# Designing a minibinder against an Enterobacteriaceae leucine-rich repeat protein

The target was a leucine-rich repeat protein from Enterobacteriaceae, or possibly one domain of it.

Target sequence: MFDLIKHLNEKNIDYTVSDIGNITVFGDLHLRNRGVDALPNNLTVGGRLDLSGNPITKLPESLSVYHTLDLCDSCITEIPDNLEVVEGDLLLCYTPITRLPDNLEVGGDLRISDTPITTLPENLFVRGVLCVRGTRITKLPESLIAAAVIW

Starting binder sequence: SSDIMRLAGKELFLGPKDMQALRRIRKKYKGDEEEADRKGFKYIRKQMRKQHGPDVDLPDEPKDEEERRRQQSMMRLFFKENFKDLQ

All structures and binding effects described here were computed, and none was measured.

## Positions away from the interface

The first design, G15S/R26Y, changed the binder's Gly15, in a loop, and Arg26, in helix 1. Neither had a steady contact with the target. It ranked worse than the start. The new residues made no steady contacts either, but binder Leu77 stopped packing against target Thr44, and Glu81 lost its hydrogen bond to that threonine. Any effect was probably indirect, passing through the binder's fold.

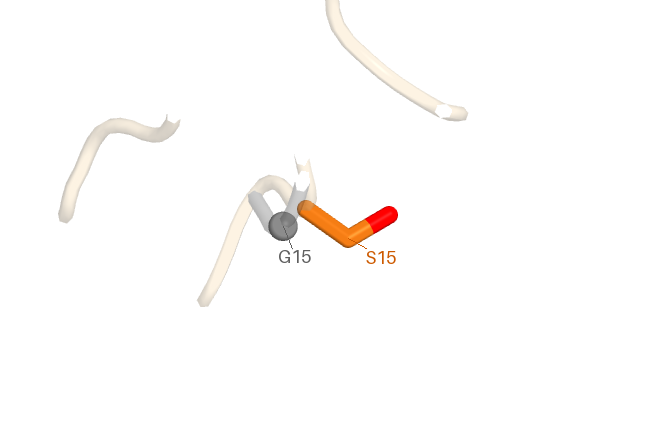
G15S, with no target residue near enough to draw; close-ups show old side chains in gray, new ones in orange and target residues in blue. The close-ups each come from a single predicted structure, whose polar contacts are dashed; the text counts only contacts that most of the models share.

## The loop after strand 1 and the face of helix 3

A8Y/L77F, also made from the start, replaced the binder's Ala8, whose backbone hydrogen-bonded to target Asp14, and Leu77 in helix 3, which lay against target Thr24, Phe26, Thr44 and Tyr66. The predicted loss was large, and the binder could no longer be placed reliably. A rigid ring may not fit where leucine did, though the tyrosine in the loop could also be responsible.

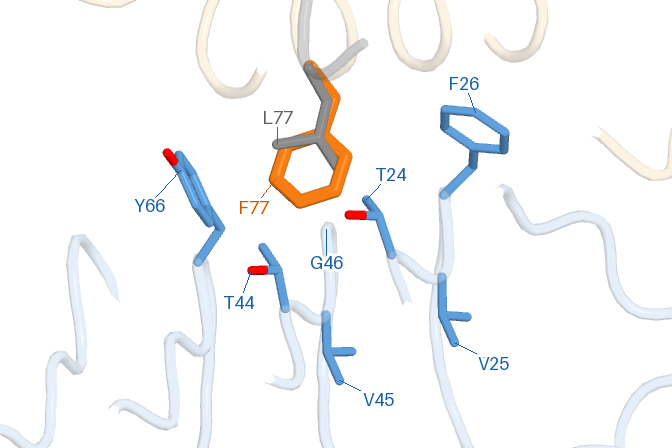
L77F among target Thr24, Phe26, Thr44 and Tyr66.

A8N/K39Q changed the same loop alanine beside target Asp14, along with Lys39 in helix 2, which had no steady target contact. Computed binding went up sharply, making this the best design so far and the basis for what followed. Asn8 kept the backbone bond to Asp14, and the backbone of binder Gly9 gained one to target Asn12, while Leu7 came away from Asp14. Asparagine readily adopts turn conformations and may have settled the loop, but its share cannot be separated from that of Gln39.

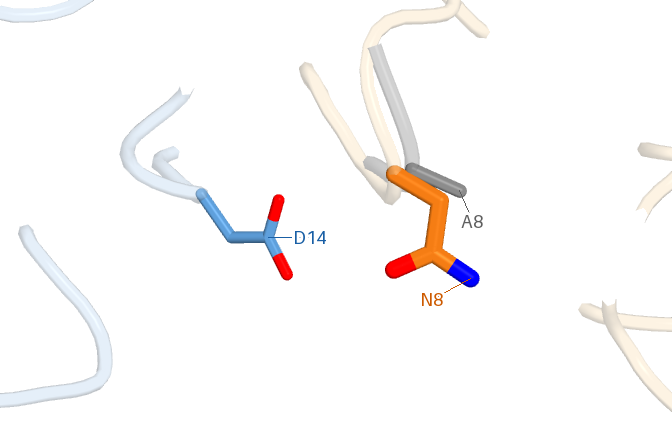
A8N beside target Asp14.

L77K/K80E put a charge in place of binder Leu77, on the target patch around Phe26, and reversed the charge of Lys80, which rested against target Tyr66. The pair was predicted to be strongly deleterious, and no dependable binding mode emerged. Partly burying a lysine between threonines and aromatic rings would cost it water without supplying a counter-charge, which is one plausible cause.

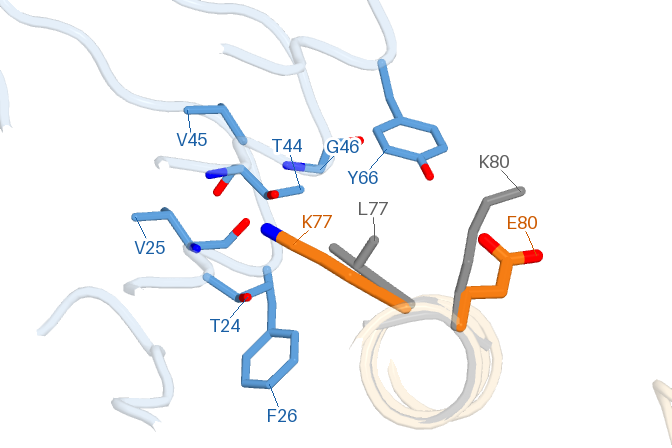
L77K/K80E laid onto the earlier design's pose, near target Thr24, Phe26, Thr44 and Tyr66.

## Strand 1 and the rim near Tyr66

In I4N/K80F, the residues replaced were binder Ile4, which paired backbone to backbone with target Val17, and Lys80, against target Tyr66. This ranked far worse than the best design so far. Asn4 kept the pairing and added a hydrogen bond involving backbone with target Thr16, while Phe80 only grazed Tyr66. Asparagine is a much poorer strand former than isoleucine, so it may have destabilized the strand despite the extra bond.

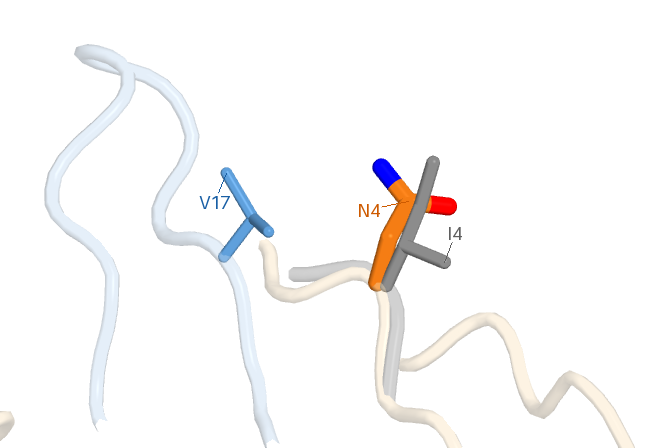
I4N next to target Val17.

I4L/E81L again changed the isoleucine paired with target Val17, this time with binder Glu81, which hydrogen-bonded to and packed against target Thr44. It was predicted to be neutral and was not kept. Leu4 preserved the pairing and packed against Val17, and Leu81 lay on target Thr24 and Thr44. At target Asp19, binder Ser2 lost its bonds while Asp3 bonded to the backbone, bringing like charges together. Binder Met5 also left target Phe26. The new hydrophobic packing may simply have offset the losses.

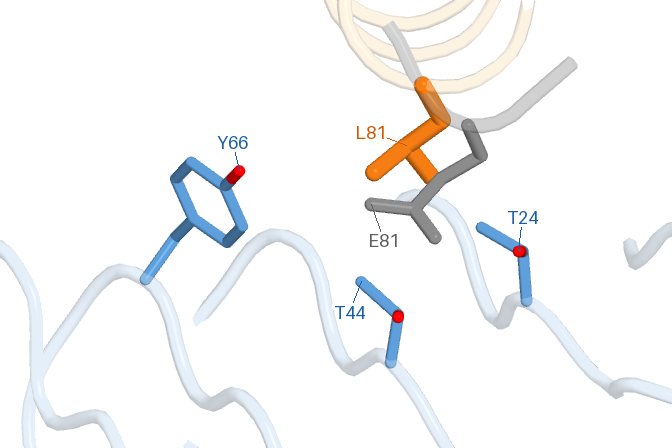
E81L with target Thr24, Thr44 and Tyr66.

R6V/K80N shortened two long, basic binder residues. Arg6 had hydrogen-bonded to target Asn9, packed against Asn9 and Tyr15, and paired with the Tyr15 backbone, while Lys80 lay on target Tyr66. Computed binding stayed about level, so the best design so far stood. Val6 kept both the pairing and the packing with Tyr15, and Asn80 hardly reached Tyr66. This suggests that neither the Asn9 bond nor close packing at position 80 was essential, perhaps helped by valine's preference for strands.

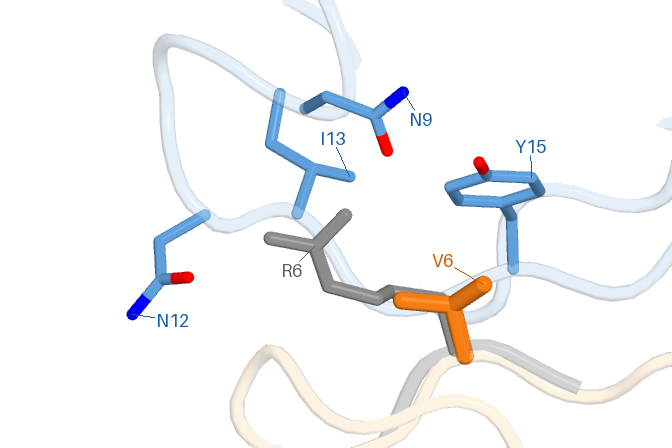
R6V near target Asn9, Asn12, Ile13 and Tyr15.

R6M/N8E replaced the same arginine, against target Asn9 and Tyr15, and the binder's Asn8, whose backbone bonded to target Asp14. The result was a large predicted loss. Met6 held on to Tyr15 as valine had. Glu8 kept the backbone bond but placed a negative charge close to Asp14, and the bond from binder Gly9 to target Asn12 disappeared. Repulsion and a disturbed loop seem the likelier explanation, although the methionine was not tested alone.

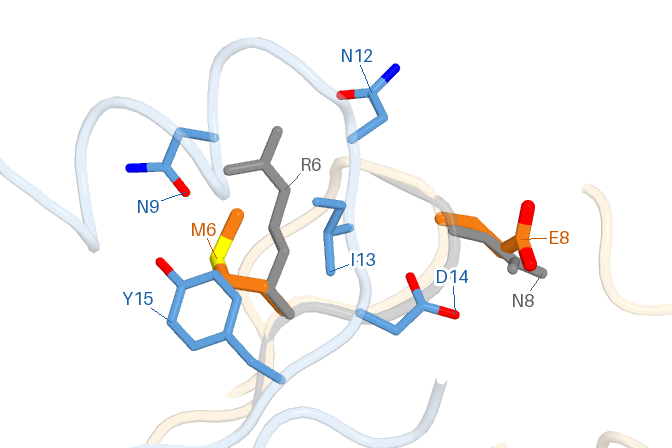
R6M/N8E near target Asn9, Asn12, Asp14 and Tyr15.

R6K/N82A kept a positive charge at the binder position facing target Asn9 and Tyr15, and trimmed Asn82 in helix 3, which had no steady target contact. It ranked much worse, with no trustworthy placement on the target. The contacts do not explain this, given that valine had been tolerated at position 6. Asn82 may have a role within the binder itself.

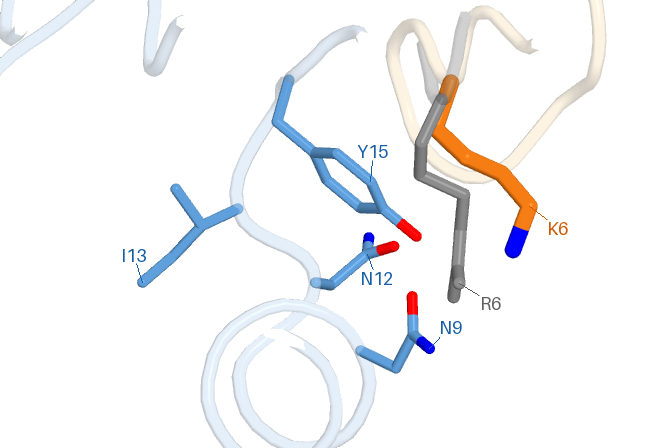
R6K near target Asn9, Asn12, Ile13 and Tyr15.

## The patch around Phe26

L77Y/K80H introduced rings at binder Leu77, which covered target Thr24, Phe26, Thr44 and Tyr66, and at Lys80, beside Tyr66. Computed binding fell steeply, and the arrangement of the complex became uncertain. As with phenylalanine, the site may not accommodate a ring at position 77, though both aromatic substitutions came with a second mutation.

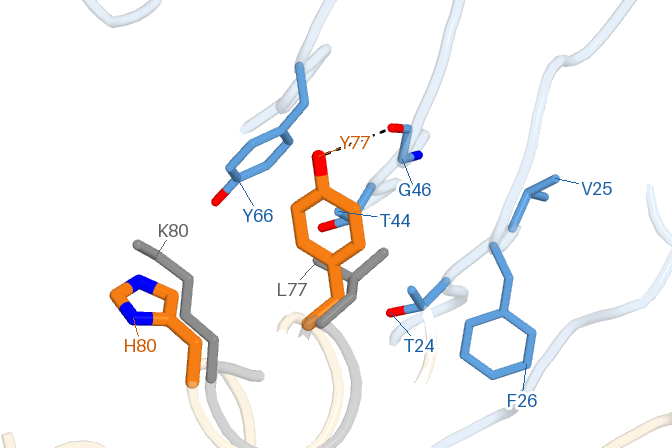
L77Y/K80H with target Thr24, Phe26, Thr44 and Tyr66.

D3R/L77R placed arginines at binder Asp3, which packed against target Ser18, and at Leu77 on the Phe26 patch. This was predicted to be strongly deleterious and gave no reliable complex. Arginine could in principle suit the neighborhood of target Asp19, but at position 77 it probably met the same burial problem as lysine.

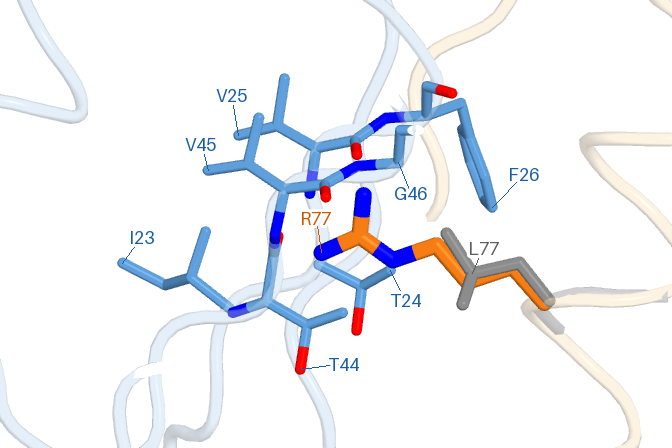
L77R laid onto the earlier design's pose, near target Thr24, Phe26, Thr44 and Gly46.

M5Q/F78T changed the binder's Met5 in strand 1 and Phe78 in helix 3, both of which packed against target Thr16 and Phe26. The design ranked far worse, and its position on the target was unresolved. The original residues converged on one patch from different parts of the binder, so making both polar probably dismantled a shared hydrophobic cluster.

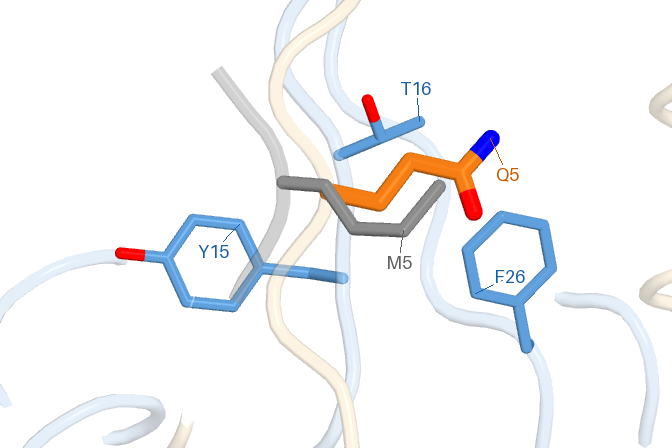
M5Q beside target Tyr15, Thr16 and Phe26.

I4V/F78V substituted smaller hydrophobic residues for binder Ile4, paired with target Val17, and Phe78, against target Thr16 and Phe26. A large predicted loss followed, again without a credible binding mode. Removing one carbon from Ile4 was the milder change. Valine at position 78 probably could not fill the space of the ring, and it is also less comfortable in a helix.

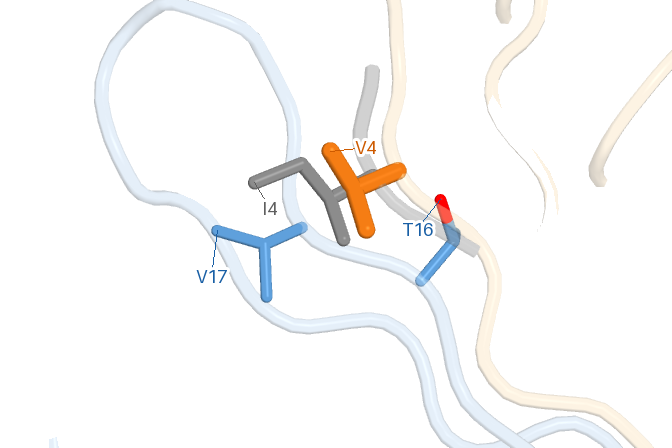
I4V next to target Thr16 and Val17.

## The binder's N-terminus and helix 3

S2L/K80R replaced binder Ser2, which made backbone hydrogen bonds with target Asp19, and Lys80, against target Tyr66. The ranking was essentially unchanged, and the mutations were not carried forward. Leu2 only brushed target Val17, Ser18 and Asp19. Arg80 packed against and hydrogen-bonded to Tyr66, and also formed a salt bridge. Binder Asp3 again bonded to the Asp19 backbone, with the two acids close together. Gains at one end of the interface may have canceled losses at the other.

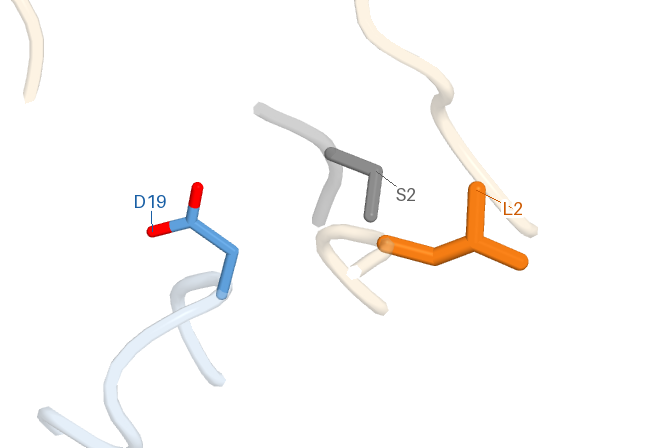
S2L beside target Asp19.

D3L/K80R combined the same substitution beside target Tyr66 with a change at binder Asp3, which packed against target Ser18. It was predicted to be beneficial and became the best design so far, retaining A8N/K39Q. Leu3 packed against both Thr16 and Ser18 of the target, and Arg80 lay on Tyr66, while binder Leu77 lost touch with target Thr44. Leucine plausibly helped by covering more of the target strand and removing an acid near Asp19. The earlier neutral result with K80R fits that reading, but neither design isolated it.

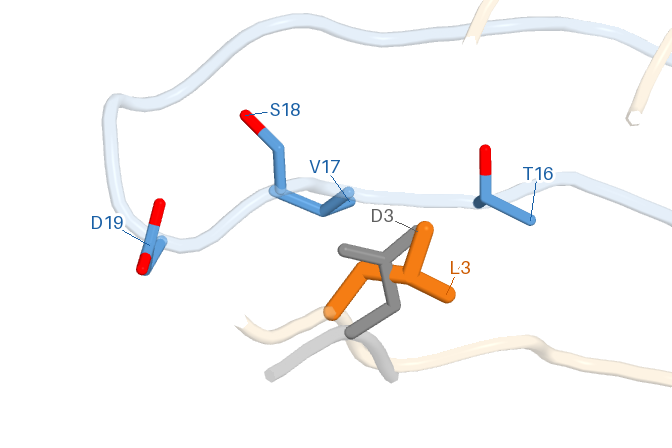
D3L along target Thr16, Val17, Ser18 and Asp19.

R70K/L77E, built on this new design, changed two helix 3 residues. Arg70 had formed a salt bridge with target Asp14, and Leu77 had packed against target Thr24, Phe26 and Tyr66. Computed binding went down. Lys70 scarcely reached Asp14. Glu77 lay against target Phe26 and Gly46 and hydrogen-bonded to the Gly27 backbone, while binder Arg6 lost its bond to target Asn9. The new polar contact apparently did not repay the lost salt bridge and leucine packing.

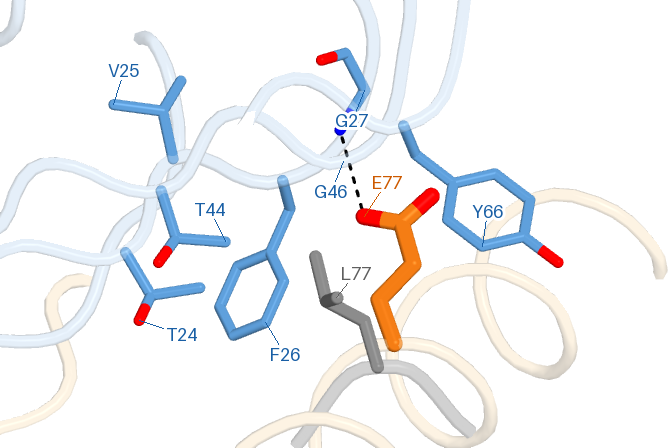
L77E among target Thr24, Phe26, Gly27, Gly46 and Tyr66.

## The cluster on Thr16 and Phe26

M5V/N82V put valines at binder Met5, which reached target Thr16 and Phe26, and at Asn82, which had no steady target contact. It ranked far below the best design so far. Val5 touched Thr16 but not Phe26, and Val82 made no steady contact. The binder also lost the Arg70 salt bridge to target Asp14 and the hold of Glu81 on target Thr44. Valine may be too short for the cluster, but both designs that changed Asn82 fared badly, so the cause remains open.

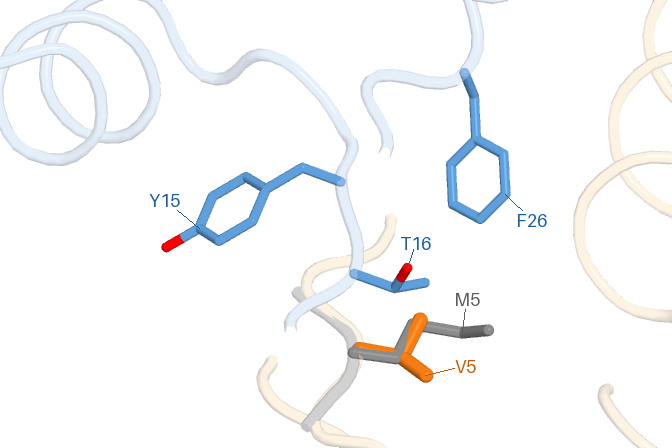
M5V beside target Tyr15, Thr16 and Phe26.

L3I/F78Q changed binder Leu3, against target Thr16 and Ser18, and Phe78, against target Thr16 and Phe26. The predicted loss was large. Ile3 kept leucine's contacts, whereas Gln78 packed against and hydrogen-bonded to Thr16 but no longer reached Phe26. Binder Ser73 gained a bond to the Phe26 backbone, yet Arg70 and Glu81 again lost their partners. Removing the aromatic ring is the likelier cause, consistent with the threonine and valine designs.

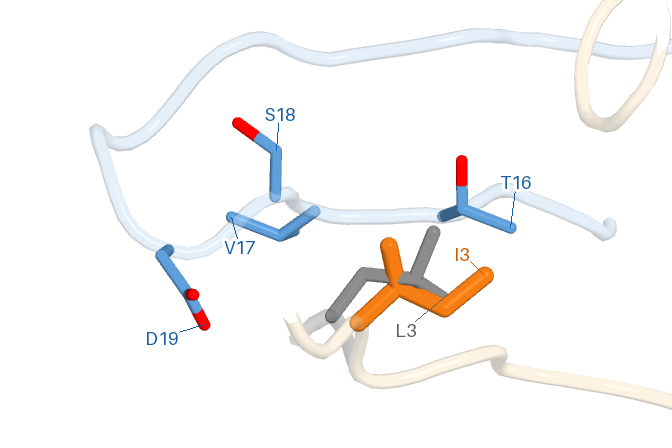
L3I along target Thr16, Val17, Ser18 and Asp19.

## What this target wants from a binder

The best design overall carried D3L/A8N/K39Q/K80R. It ranked far better than the start, and its interface was predicted with confidence.

Final binder sequence: SSLIMRLNGKELFLGPKDMQALRRIRKKYKGDEEEADRQGFKYIRKQMRKQHGPDVDLPDEPKDEEERRRQQSMMRLFFRENFKDLQ

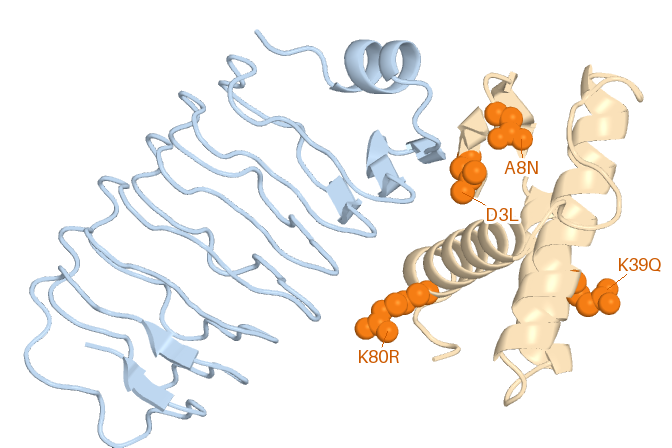
The final complex, with the target in pale blue, the binder in pale orange and side chains that differ from the start as orange spheres.

The predictions favor a binder strand that pairs with the target's backbone, with Ser2 at Asp19, Ile4 at Val17 and Arg6 at Tyr15. Along it, they favor leucine at position 3 and isoleucine or leucine at position 4. Position 6 accepted arginine or valine. Beside target Asp14, they favor a neutral Asn8 in the loop and a salt bridge from Arg70.

They also favor a hydrophobic cluster of binder Met5, Met74, Leu77 and Phe78 around target Phe26, with Met5 and Phe78 also covering Thr16. That means a long nonpolar side chain at position 5, leucine at 77 and an aromatic ring at 78. The rim was more forgiving: position 80 accepted lysine, arginine or asparagine near target Tyr66, and position 81 accepted glutamate or leucine at target Thr44.

The predictions argue against rings or charges at position 77, smaller or polar residues at 5 and 78, and an acid at 8. They also suggest care with Asn82, despite its lack of a steady target contact. Because every design changed residues in pairs, each of these preferences remains an inference.